# Side-chain swaps in a minibinder against a HEPN domain protein

The target was the MAE-28990/MAE-18760-like HEPN domain-containing protein from Hyphomonadaceae.

Target sequence: MPWVSRPPSPETQVEIDNFNTFRGGFLSSFAQIEFTIGRLLARLNDTPPFKGALESVKFRFESRVDAFENFFSTRAELVDLKEEAEYLCSKIRTTYDLRNFLAHGIVRFDVDTGIFTIRRILPAASDPWREIQIEILSEAVNSHLSEMSLFCQRFMYFAREINDEYQLQF

Starting binder sequence: MPIPIPAEELRELIKKLERGELTEEEAREVARKYGGEFYVKGDEIYLIVFFDEFGTPIKLIARLRRR

This is the structural model for those sequences.
Amino acid sequence: MPWVSRPPSPETQVEIDNFNTFRGGFLSSFAQIEFTIGRLLARLNDTPPFKGALESVKFRFESRVDAFENFFSTRAELVDLKEEAEYLCSKIRTTYDLRNFLAHGIVRFDVDTGIFTIRRILPAASDPWREIQIEILSEAVNSHLSEMSLFCQRFMYFAREINDEYQLQF
Amino acid sequence: MPIPIPAEELRELIKKLERGELTEEEAREVARKYGGEFYVKGDEIYLIVFFDEFGTPIKLIARLRRR
């Protein structure tokens, strides 16, 4: 008996396409934020009055966010920006977990519930299988993308203000 | 009514899951604290919590093998 593979219905394909657009846009926005934090840290560390303030290169993303926020917590020159930096870094930390699901997870769509499930298998050395997943409603997909895009714009505006104030050659 | 888990606690929860360091007692407590779910099905433990993404809650489901 021959096996035949079928594409999803046109309606289901639209939902899948919207999710793929969301996944790509979200990951692109997050990558821009990641790059910009790294570049700002390097430029601030090379520019008076902040020259040499960062004693070590931060390879882990979470450590780079901590170091970035710390400039605004500890430098008198940046104190007016402290509250915005704290807000941005707090949101970046929350968004990082969603980013890890979108970057590393396996996606399934259930047409009956309208739910995208993003699953990560997290094997530990002592346990062969651990699994975490998140659920995103298909009707919320465009909202998640829009909010991430607006957040990325807010972060980039913040970065541009610092660049212009201190002539960082962004 | 479930309460979204704060960002710092979510990050720590996920780190513990990635490292295989989350105990059954810790999972039960996280569920209780935030009005999530904890239940056992066969040799597996299920933890359900929510986290906030710009005002929209996202459900997280962790599955652990019972020791």
């Amino acid at each position: 008996m021959p096996w035949v593979s079928r594409p999803p219905s046109p309606e289901t394909q639209v939902e899948i396409d919207n999710f793929n657009t969301f996944r790509g846009g979200f990951l692109s926005s997050f990558a821009q934020i990641e790059f910009t934090i790294g570049r700002l840290l390097a430029r601030l560390n090379d520019t008076p009055p902040f020259k040499g303030a960062l004693e070590s290169v931060k390879f882990r993303f979470e450590s780079r966010v901590d170091a970035f926020e710390n400039f605004f917590s500890t430098r008198a020159e940046l104190v007016d920006l402290k509250e915005e930096a704290e807000y941005l870094c707090s949101k970046i930390r929350t968004t990082y977990d969603l980013r890890n699901f979108l970057a590393h997870g396996i996606v399934r769509f259930d047409v009956d519930t309208g739910i995208f499930t993003i699953r990560r298998i997290l094997p530990a050395a002592s346990d062969p299988w651990r699994e975490i997943q998140i659920e995103i409603l298909s009707e919320a997909v465009n909202s998640h993308l829009s909010e991430m895009s607006l957040f990325c714009q807010r972060f980039m505006y913040f970065a541009r203000e610092i660049n212009d104030e201190y002539q960082l050659q962004f | 009514m479930p309460i979204p888990i704060p960002a710092e606690e979510l990050r720590e929860l996920i780190k513990k899951l990635e490292r295989g360091e989350l105990t059954e007692e810790e999972a039960r407590e996280v569920a209780r604290k935030y009005g999530g779910e904890f239940y056992v099905k066969g040799d597996e433990i299920y933890l359900i919590v929510f986290f906030d993404e710009f005002g929209t809650p996202i459900k997280l489901i962790a599955r652990l093998r019972r020791r």

Every structure and outcome here was predicted, and none was measured.

## Helix 1 and the paired strands

The first mutant was K15R/A62L. In the binder, K15 on helix 1 formed a salt bridge with target E62, while A62 on strand 3 only grazed target E131 and I132. Taken as a pair, the swaps appeared to disfavor predicted binding. L62 reached target I132, but R15 held no lasting contact, so keeping the charge had not preserved the salt bridge. The starting sequence remained the working design.

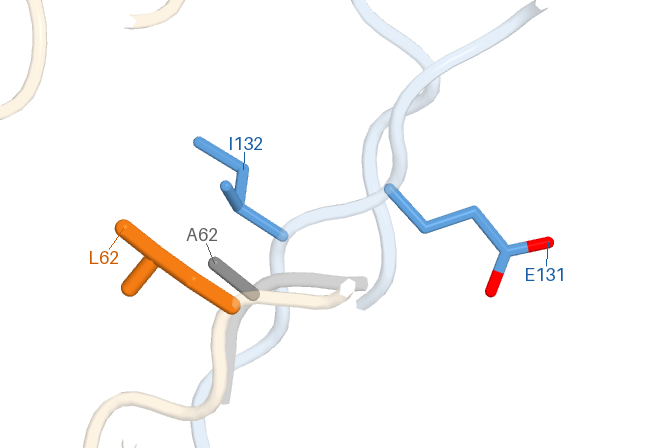
A62L beside target E131 and I132, with the old side chain gray, the new one orange and target residues blue. Each close-up shows one of several predicted models, with close polar atoms joined by dashes; the text goes by what most predictions agree on, which may be fewer bonds.

L10M/K59Q changed a leucine resting on target D97 and a lysine joined to target E135 by a backbone hydrogen bond and a salt bridge. The computed verdict was a greatly impaired binder. The mutant could not be placed reliably on the target, so the lost charge was only a possible cause.

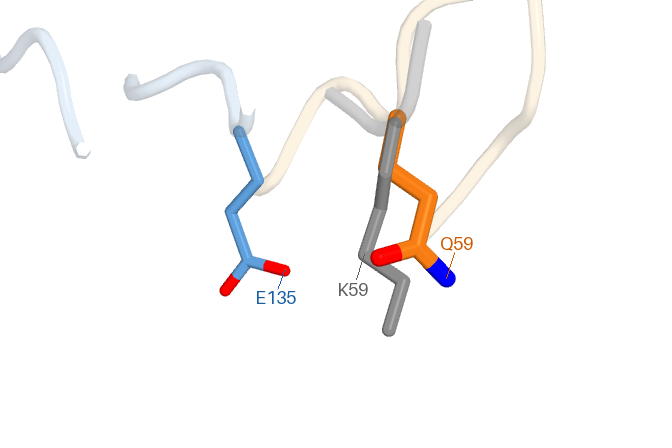
K59Q near target E135, overlaid on the earlier design's pose.

E18H/R63N replaced two salt-bridging residues: E18 paired with target R120 and touched target L122, and R63 paired with target E131. Per the model, the swaps probably impaired recognition. H18 hydrogen-bonded to target R120, and N63 made backbone bonds to target R130 and E131. These may have been poor compensation for the two charge pairs.

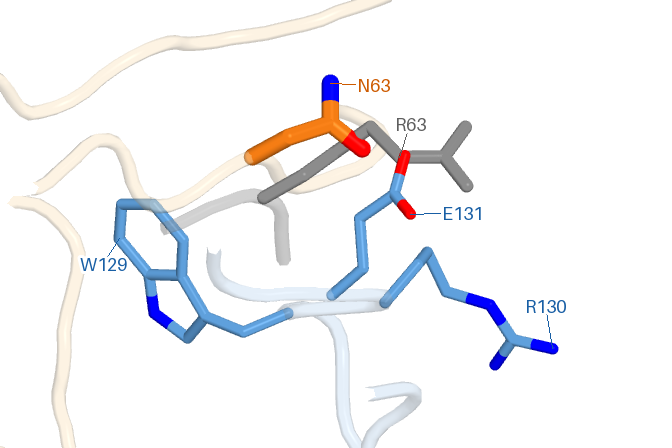
R63N with target W129, R130 and E131.

In E53H/I61T, the old glutamate on strand 2 hydrogen-bonded to target T95 and lay against target L98 and H144, while the isoleucine touched target Q133 and E135. Together, the swaps appeared to favor binding in the prediction, and the mutant became the working design. H53 kept the packing and hydrogen-bonded to target H144, and T61 retained the backbone bond to target Q133. A largely neutral ring may have suited this partly hydrophobic site better than a carboxylate, though neither swap was tested alone.

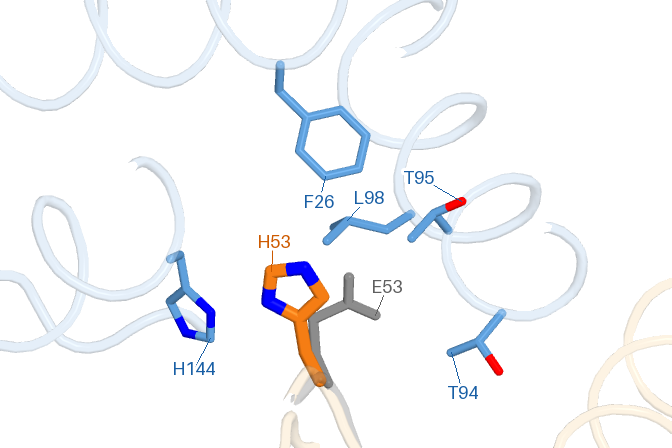
E53H among target F26, T95, L98 and H144.

L10F/E18A enlarged the residue against target D97 and shortened the one reaching target R120 and L122. The predicted result was a much poorer binder. F10 still met target D97, but binder R11 and I14 no longer packed there, and A18 hardly reached the target. Helix 1 may have lost support at both sites.

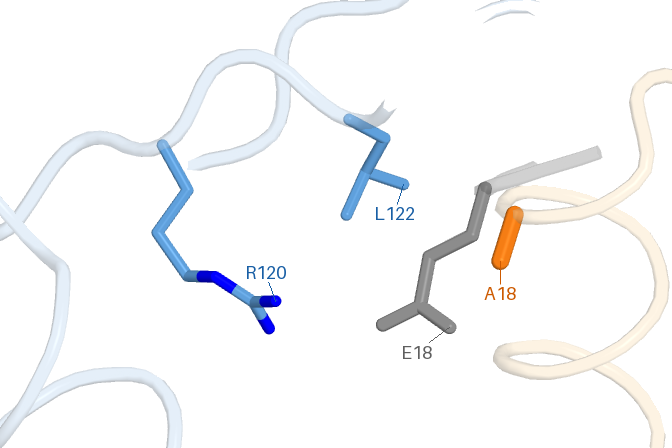
E18A with target R120 and L122.

I45V/L60F altered an isoleucine with no stable target contact and a leucine lying on target F101 and I134. According to the model, recognition probably stayed about the same, and the swaps were not kept. F60 added target I132, but binder D52 lost its salt bridge to target K91 and binder R65 its bond to target D127, perhaps offsetting the gain.

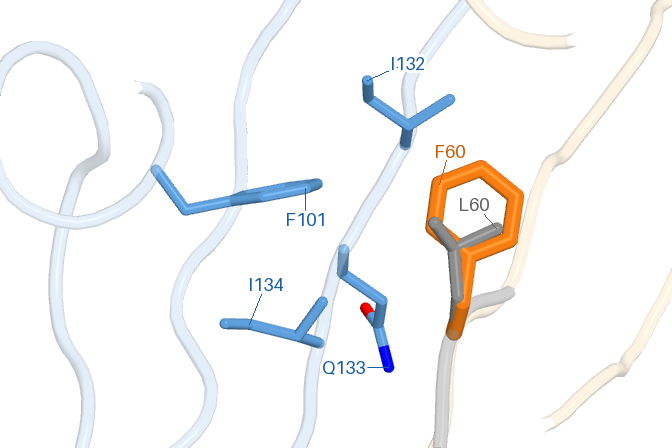
L60F against target F101, I132 and I134.

E18D/R65N shortened the acid paired with target R120 and replaced an arginine that had a backbone hydrogen bond to target D127. In combination, the swaps appeared to disfavor modelled binding strongly. No dependable arrangement of the complex emerged, leaving no contacts to explain why.

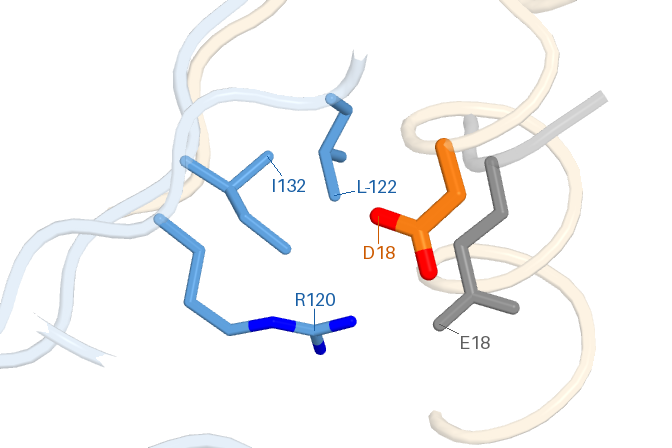
E18D near target R120, L122 and I132, overlaid on the earlier design's pose.

G20Q/T61H changed a loop glycine that skimmed target A124 and R130, and the threonine paired with target Q133. The prediction was a severely impaired binder, with no trustworthy placement on the target. Glycine allows backbone angles that other residues resist, and histidine is bulkier than threonine, so either swap might have disturbed the fit.

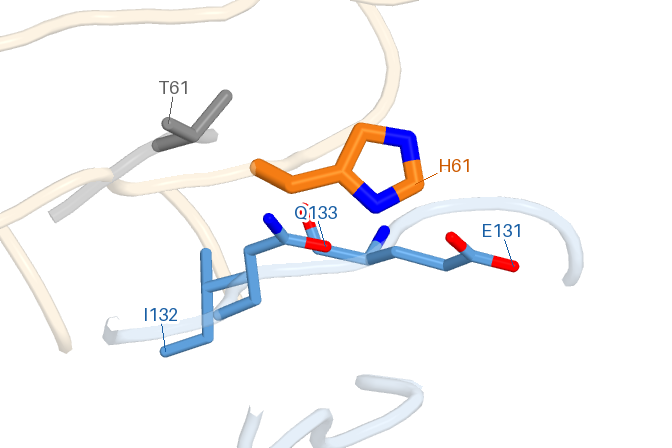
T61H near target E131, I132 and Q133, overlaid on the earlier design's pose.

E8D/E18V replaced one glutamate that brushed target R93 and another that engaged target R120 and L122. The model indicated that recognition probably suffered. V18 still touched target L122 but could not form the salt bridge, and D8 had no steady partner. Binder K15 also lost its bridge to target E62, so weaker charge pairing was a plausible cause.

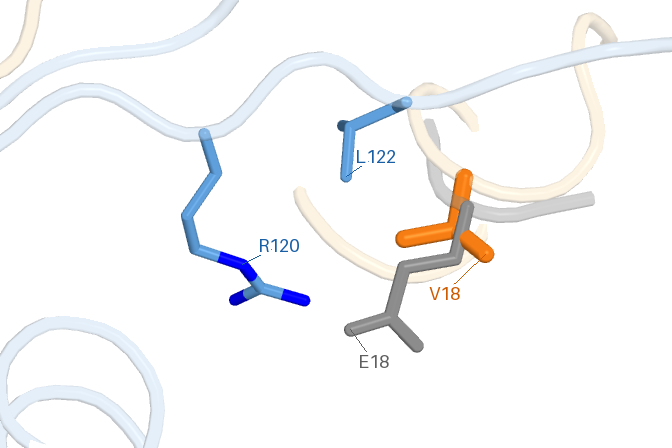
E18V with target R120 and L122.

## The hairpin and its hydrophobic contacts

D52E/L60F lengthened the acid bridged to target K91 and again put a ring in place of the leucine on target F101 and I134. Taken together, the swaps appeared to favor predicted binding, and both joined the working design. F60 extended its packing to target I132, whereas E52 had no persistent contact. Fuller hydrophobic coverage may have helped, but L60F had been neutral alongside I45V, and the contacts did not explain the difference.

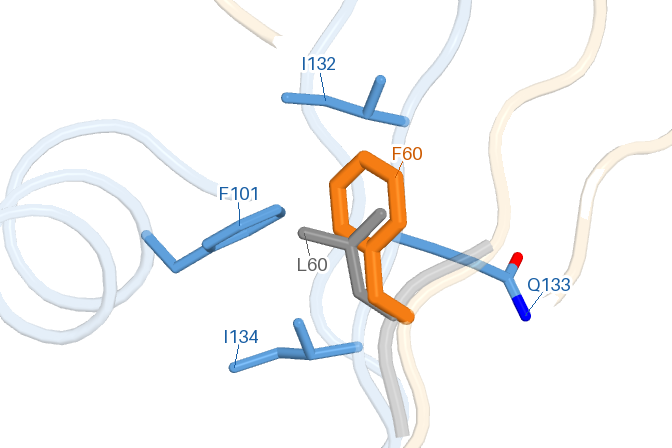
L60F with target F101, I132, Q133 and I134.

F54L/T56N changed the loop phenylalanine lying against target K91, E147 and F151, and the threonine on target H144. The computed verdict was an impaired binder. L54 kept those partners and added target M148, and N56 still touched target H144, but binder H53 lost its hold on that histidine. Either this loss or the missing aromatic ring could have mattered.

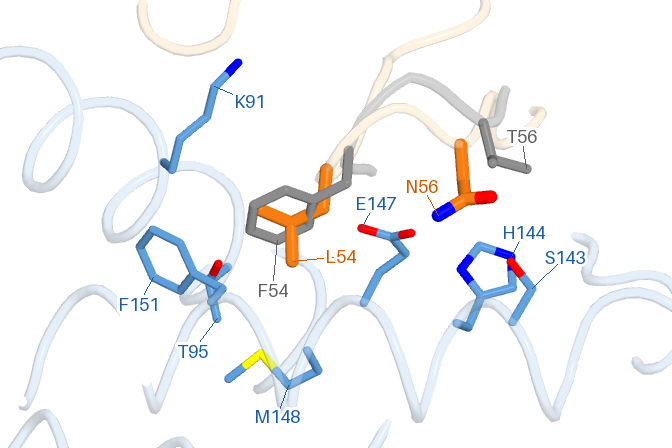
F54L/T56N among target K91, H144, E147, M148 and F151.

T56N/L64F combined the same swap beside target H144 with a change to a leucine that scarcely met target R130. Per the model, recognition was probably left intact, and the working design stayed as it was. N56 gained a hydrogen bond to target S143 and F64 settled against target R130, contacts that apparently added little.

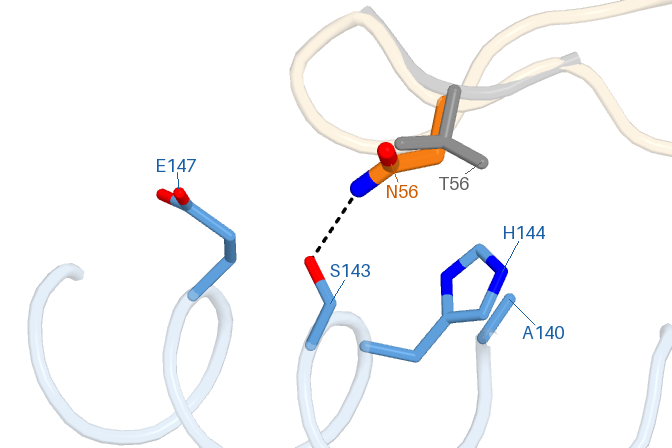
T56N with target A140, S143, H144 and E147.

F54L/L64F revisited the ring on target K91, E147 and F151 and the leucine near target R130. This pairing appeared to disfavor computed binding. L54 again added target M148, and F64 again met target R130. Since T56N and L64F had been tolerated together, F54L was the likely liability in both mutants that carried it. Leucine may have been a poor substitute for a broad ring beside target F151.

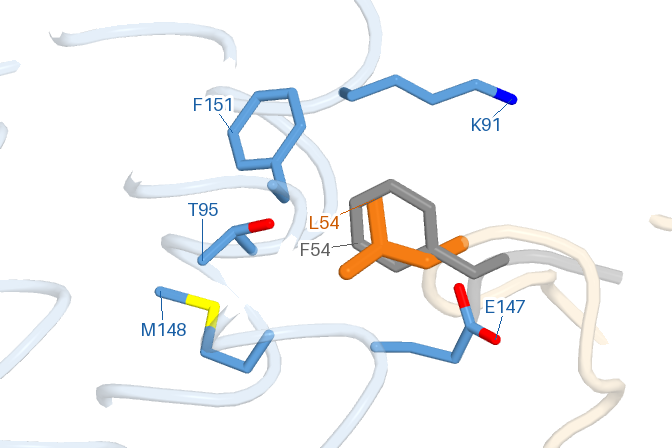
F54L with target K91, E147, M148 and F151.

## Along helix 1 and across the sheet

A7P/E18D changed an alanine on target T94 and a glutamate that, in this working design, rested on target L122 without its earlier salt bridge. The predicted outcome was a weaker binder. P7 added target R93, but D18 made only glancing contacts, and binder R11 traded its salt bridge with target D97 for one with target E62. The shorter acid may have lacked reach, or proline may have shifted the helix.

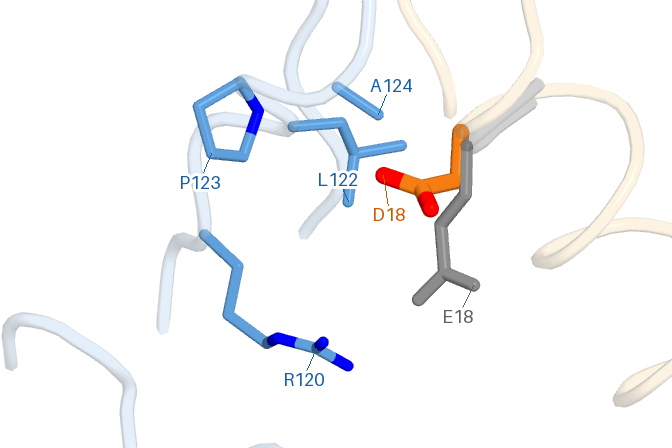
E18D near target R120, L122, P123 and A124.

In I14L/F51Y, the original isoleucine spanned target D97 and I132, and the phenylalanine leaned on target I134. The model suggested that recognition was probably impaired. L14 retained only target D97, and Y51 made little contact. Altered branching and an added hydroxyl may each have loosened the hydrophobic packing.

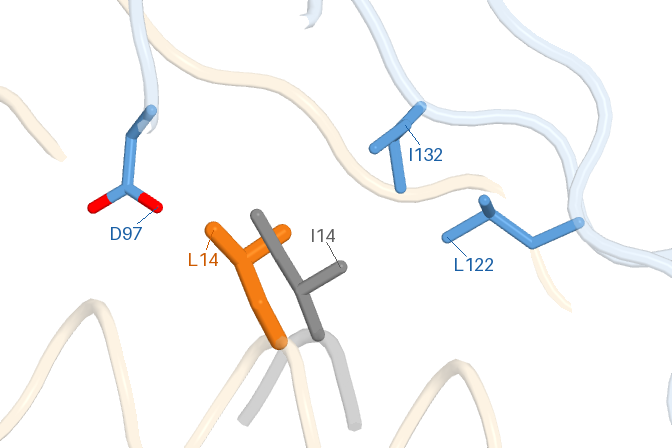
I14L with target D97, L122 and I132.

A62K/R67H replaced the alanine at the edge of target E131 and I132 and a terminal arginine with no regular partner. Jointly, the swaps appeared to disfavor predicted binding sharply. K62 hydrogen-bonded to the backbone of target W129 and E131 and touched target I132, H67 stayed free, and binder R63 lost its packing on target E131. Crowding was possible, but the contacts did not account for so large a drop.

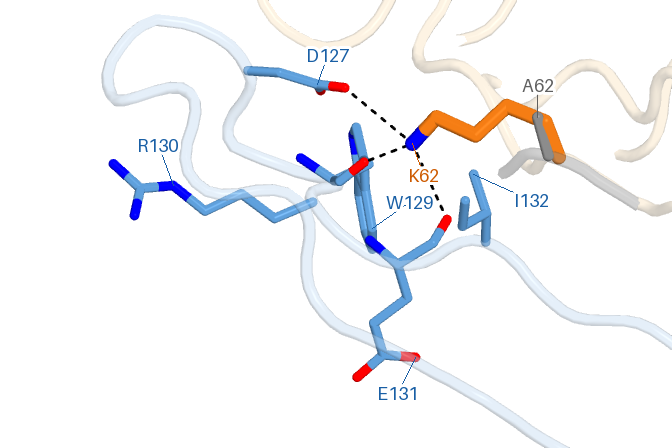
A62K among target W129, R130, E131 and I132.

F60P/R65K changed the ring covering target F101, I132 and I134, and an arginine now only loosely near target D127 and W129. The modelled verdict was a far poorer binder, whose position on the target was uncertain. Proline lacks a backbone NH and fits strands badly, so it may have distorted strand 3 as well as removing the ring.

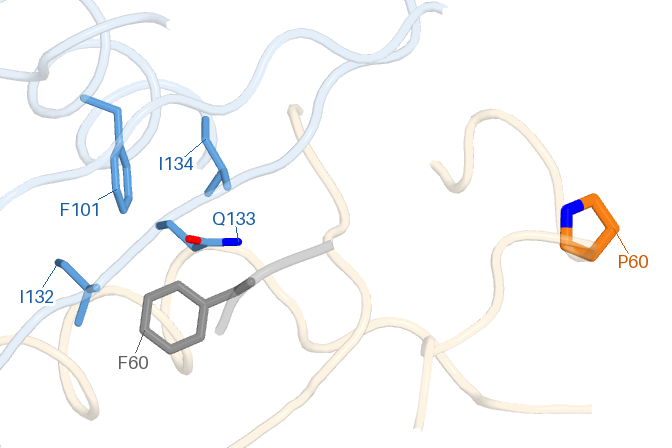
F60P near target F101, I132 and I134, overlaid on the earlier design's pose.

R11H/E44D replaced an arginine that lay on target E62, Y96 and D97, salt-bridging the last, and a glutamate without a stable target contact. By the model's estimate, recognition probably remained intact, and the swaps were not carried forward. H11 hydrogen-bonded to target E62 and D97, which may have made up for the salt bridge, while D44 stayed unengaged.

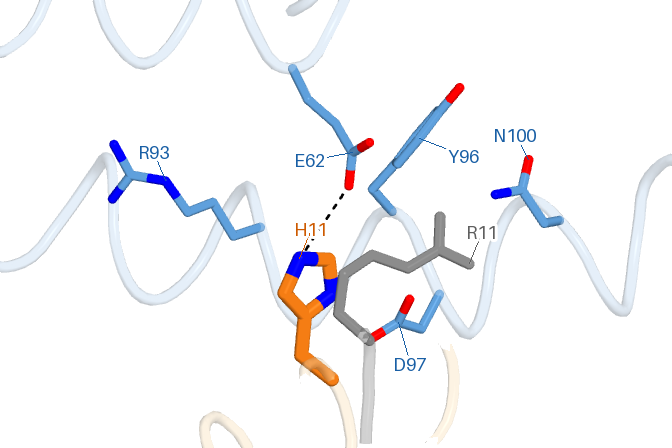
R11H with target E62, Y96 and D97.

H53L/A62I changed the histidine nestled against target F26, L98 and H144, and the alanine bordering target E131 and I132. As a pair, the swaps appeared to disfavor binding in the model. L53 touched target T95, L98 and H144 but lacked the hydrogen bond to the last, and I62 gained no firm contact. Hydrophobic bulk alone may not have been enough at position 53.

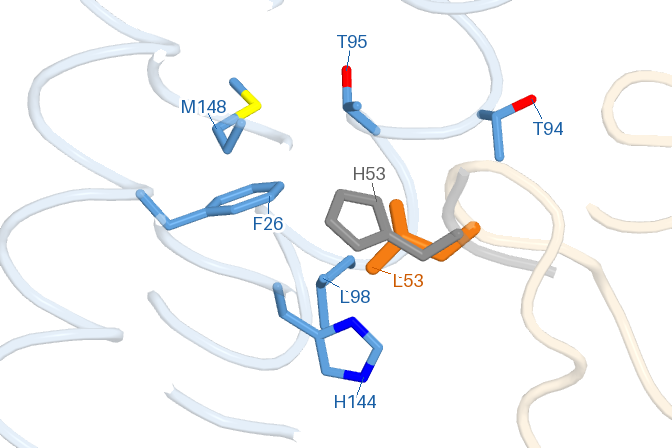
H53L among target F26, T95, L98 and H144.

## The interface as a whole

The best design overall carried D52E/E53H/L60F/I61T. It was predicted to bind better than the starting design, with a confidently modelled interface.

Final binder sequence: MPIPIPAEELRELIKKLERGELTEEEAREVARKYGGEFYVKGDEIYLIVFFEHFGTPIKFTARLRRR

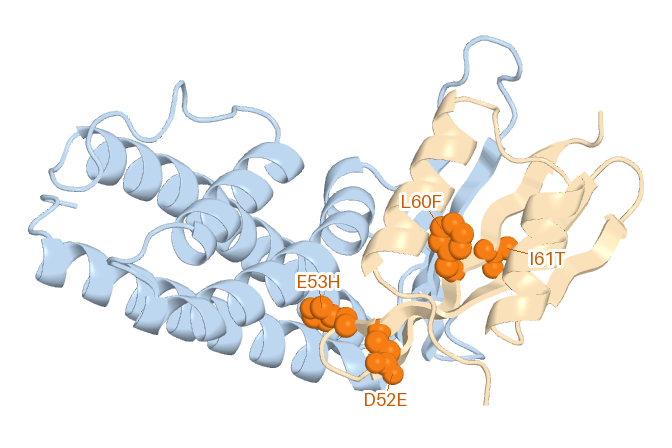
The final complex, with the target pale blue, the binder pale orange and side chains that differ from the start as orange spheres.

The predictions favored a binder whose strand 3 paired with the target, through backbone bonds from K59, T61 and R63 to target E135, Q133 and E131. Beside it, hydrophobic F51, I58 and F60 together covered target L98, F101, I132 and I134. Near the hairpin loop, the preferred residues were a histidine at binder position 53, able to both pack and hydrogen-bond against target H144, and an aromatic ring at 54.

On helix 1, the predictions favored keeping L10 and I14 against target D97, K15 near target E62, and a full-length glutamate at 18. Position 11 accepted arginine or histidine, both able to donate hydrogen bonds to the target's acids.

Because swaps came in pairs, these preferences remained inferences. The most consistent things to avoid were replacing binder E18, enlarging A62 and trading F54 for leucine, and a single mutant also warned against proline in strand 3. Extra contacts alone were no assurance of better predicted binding.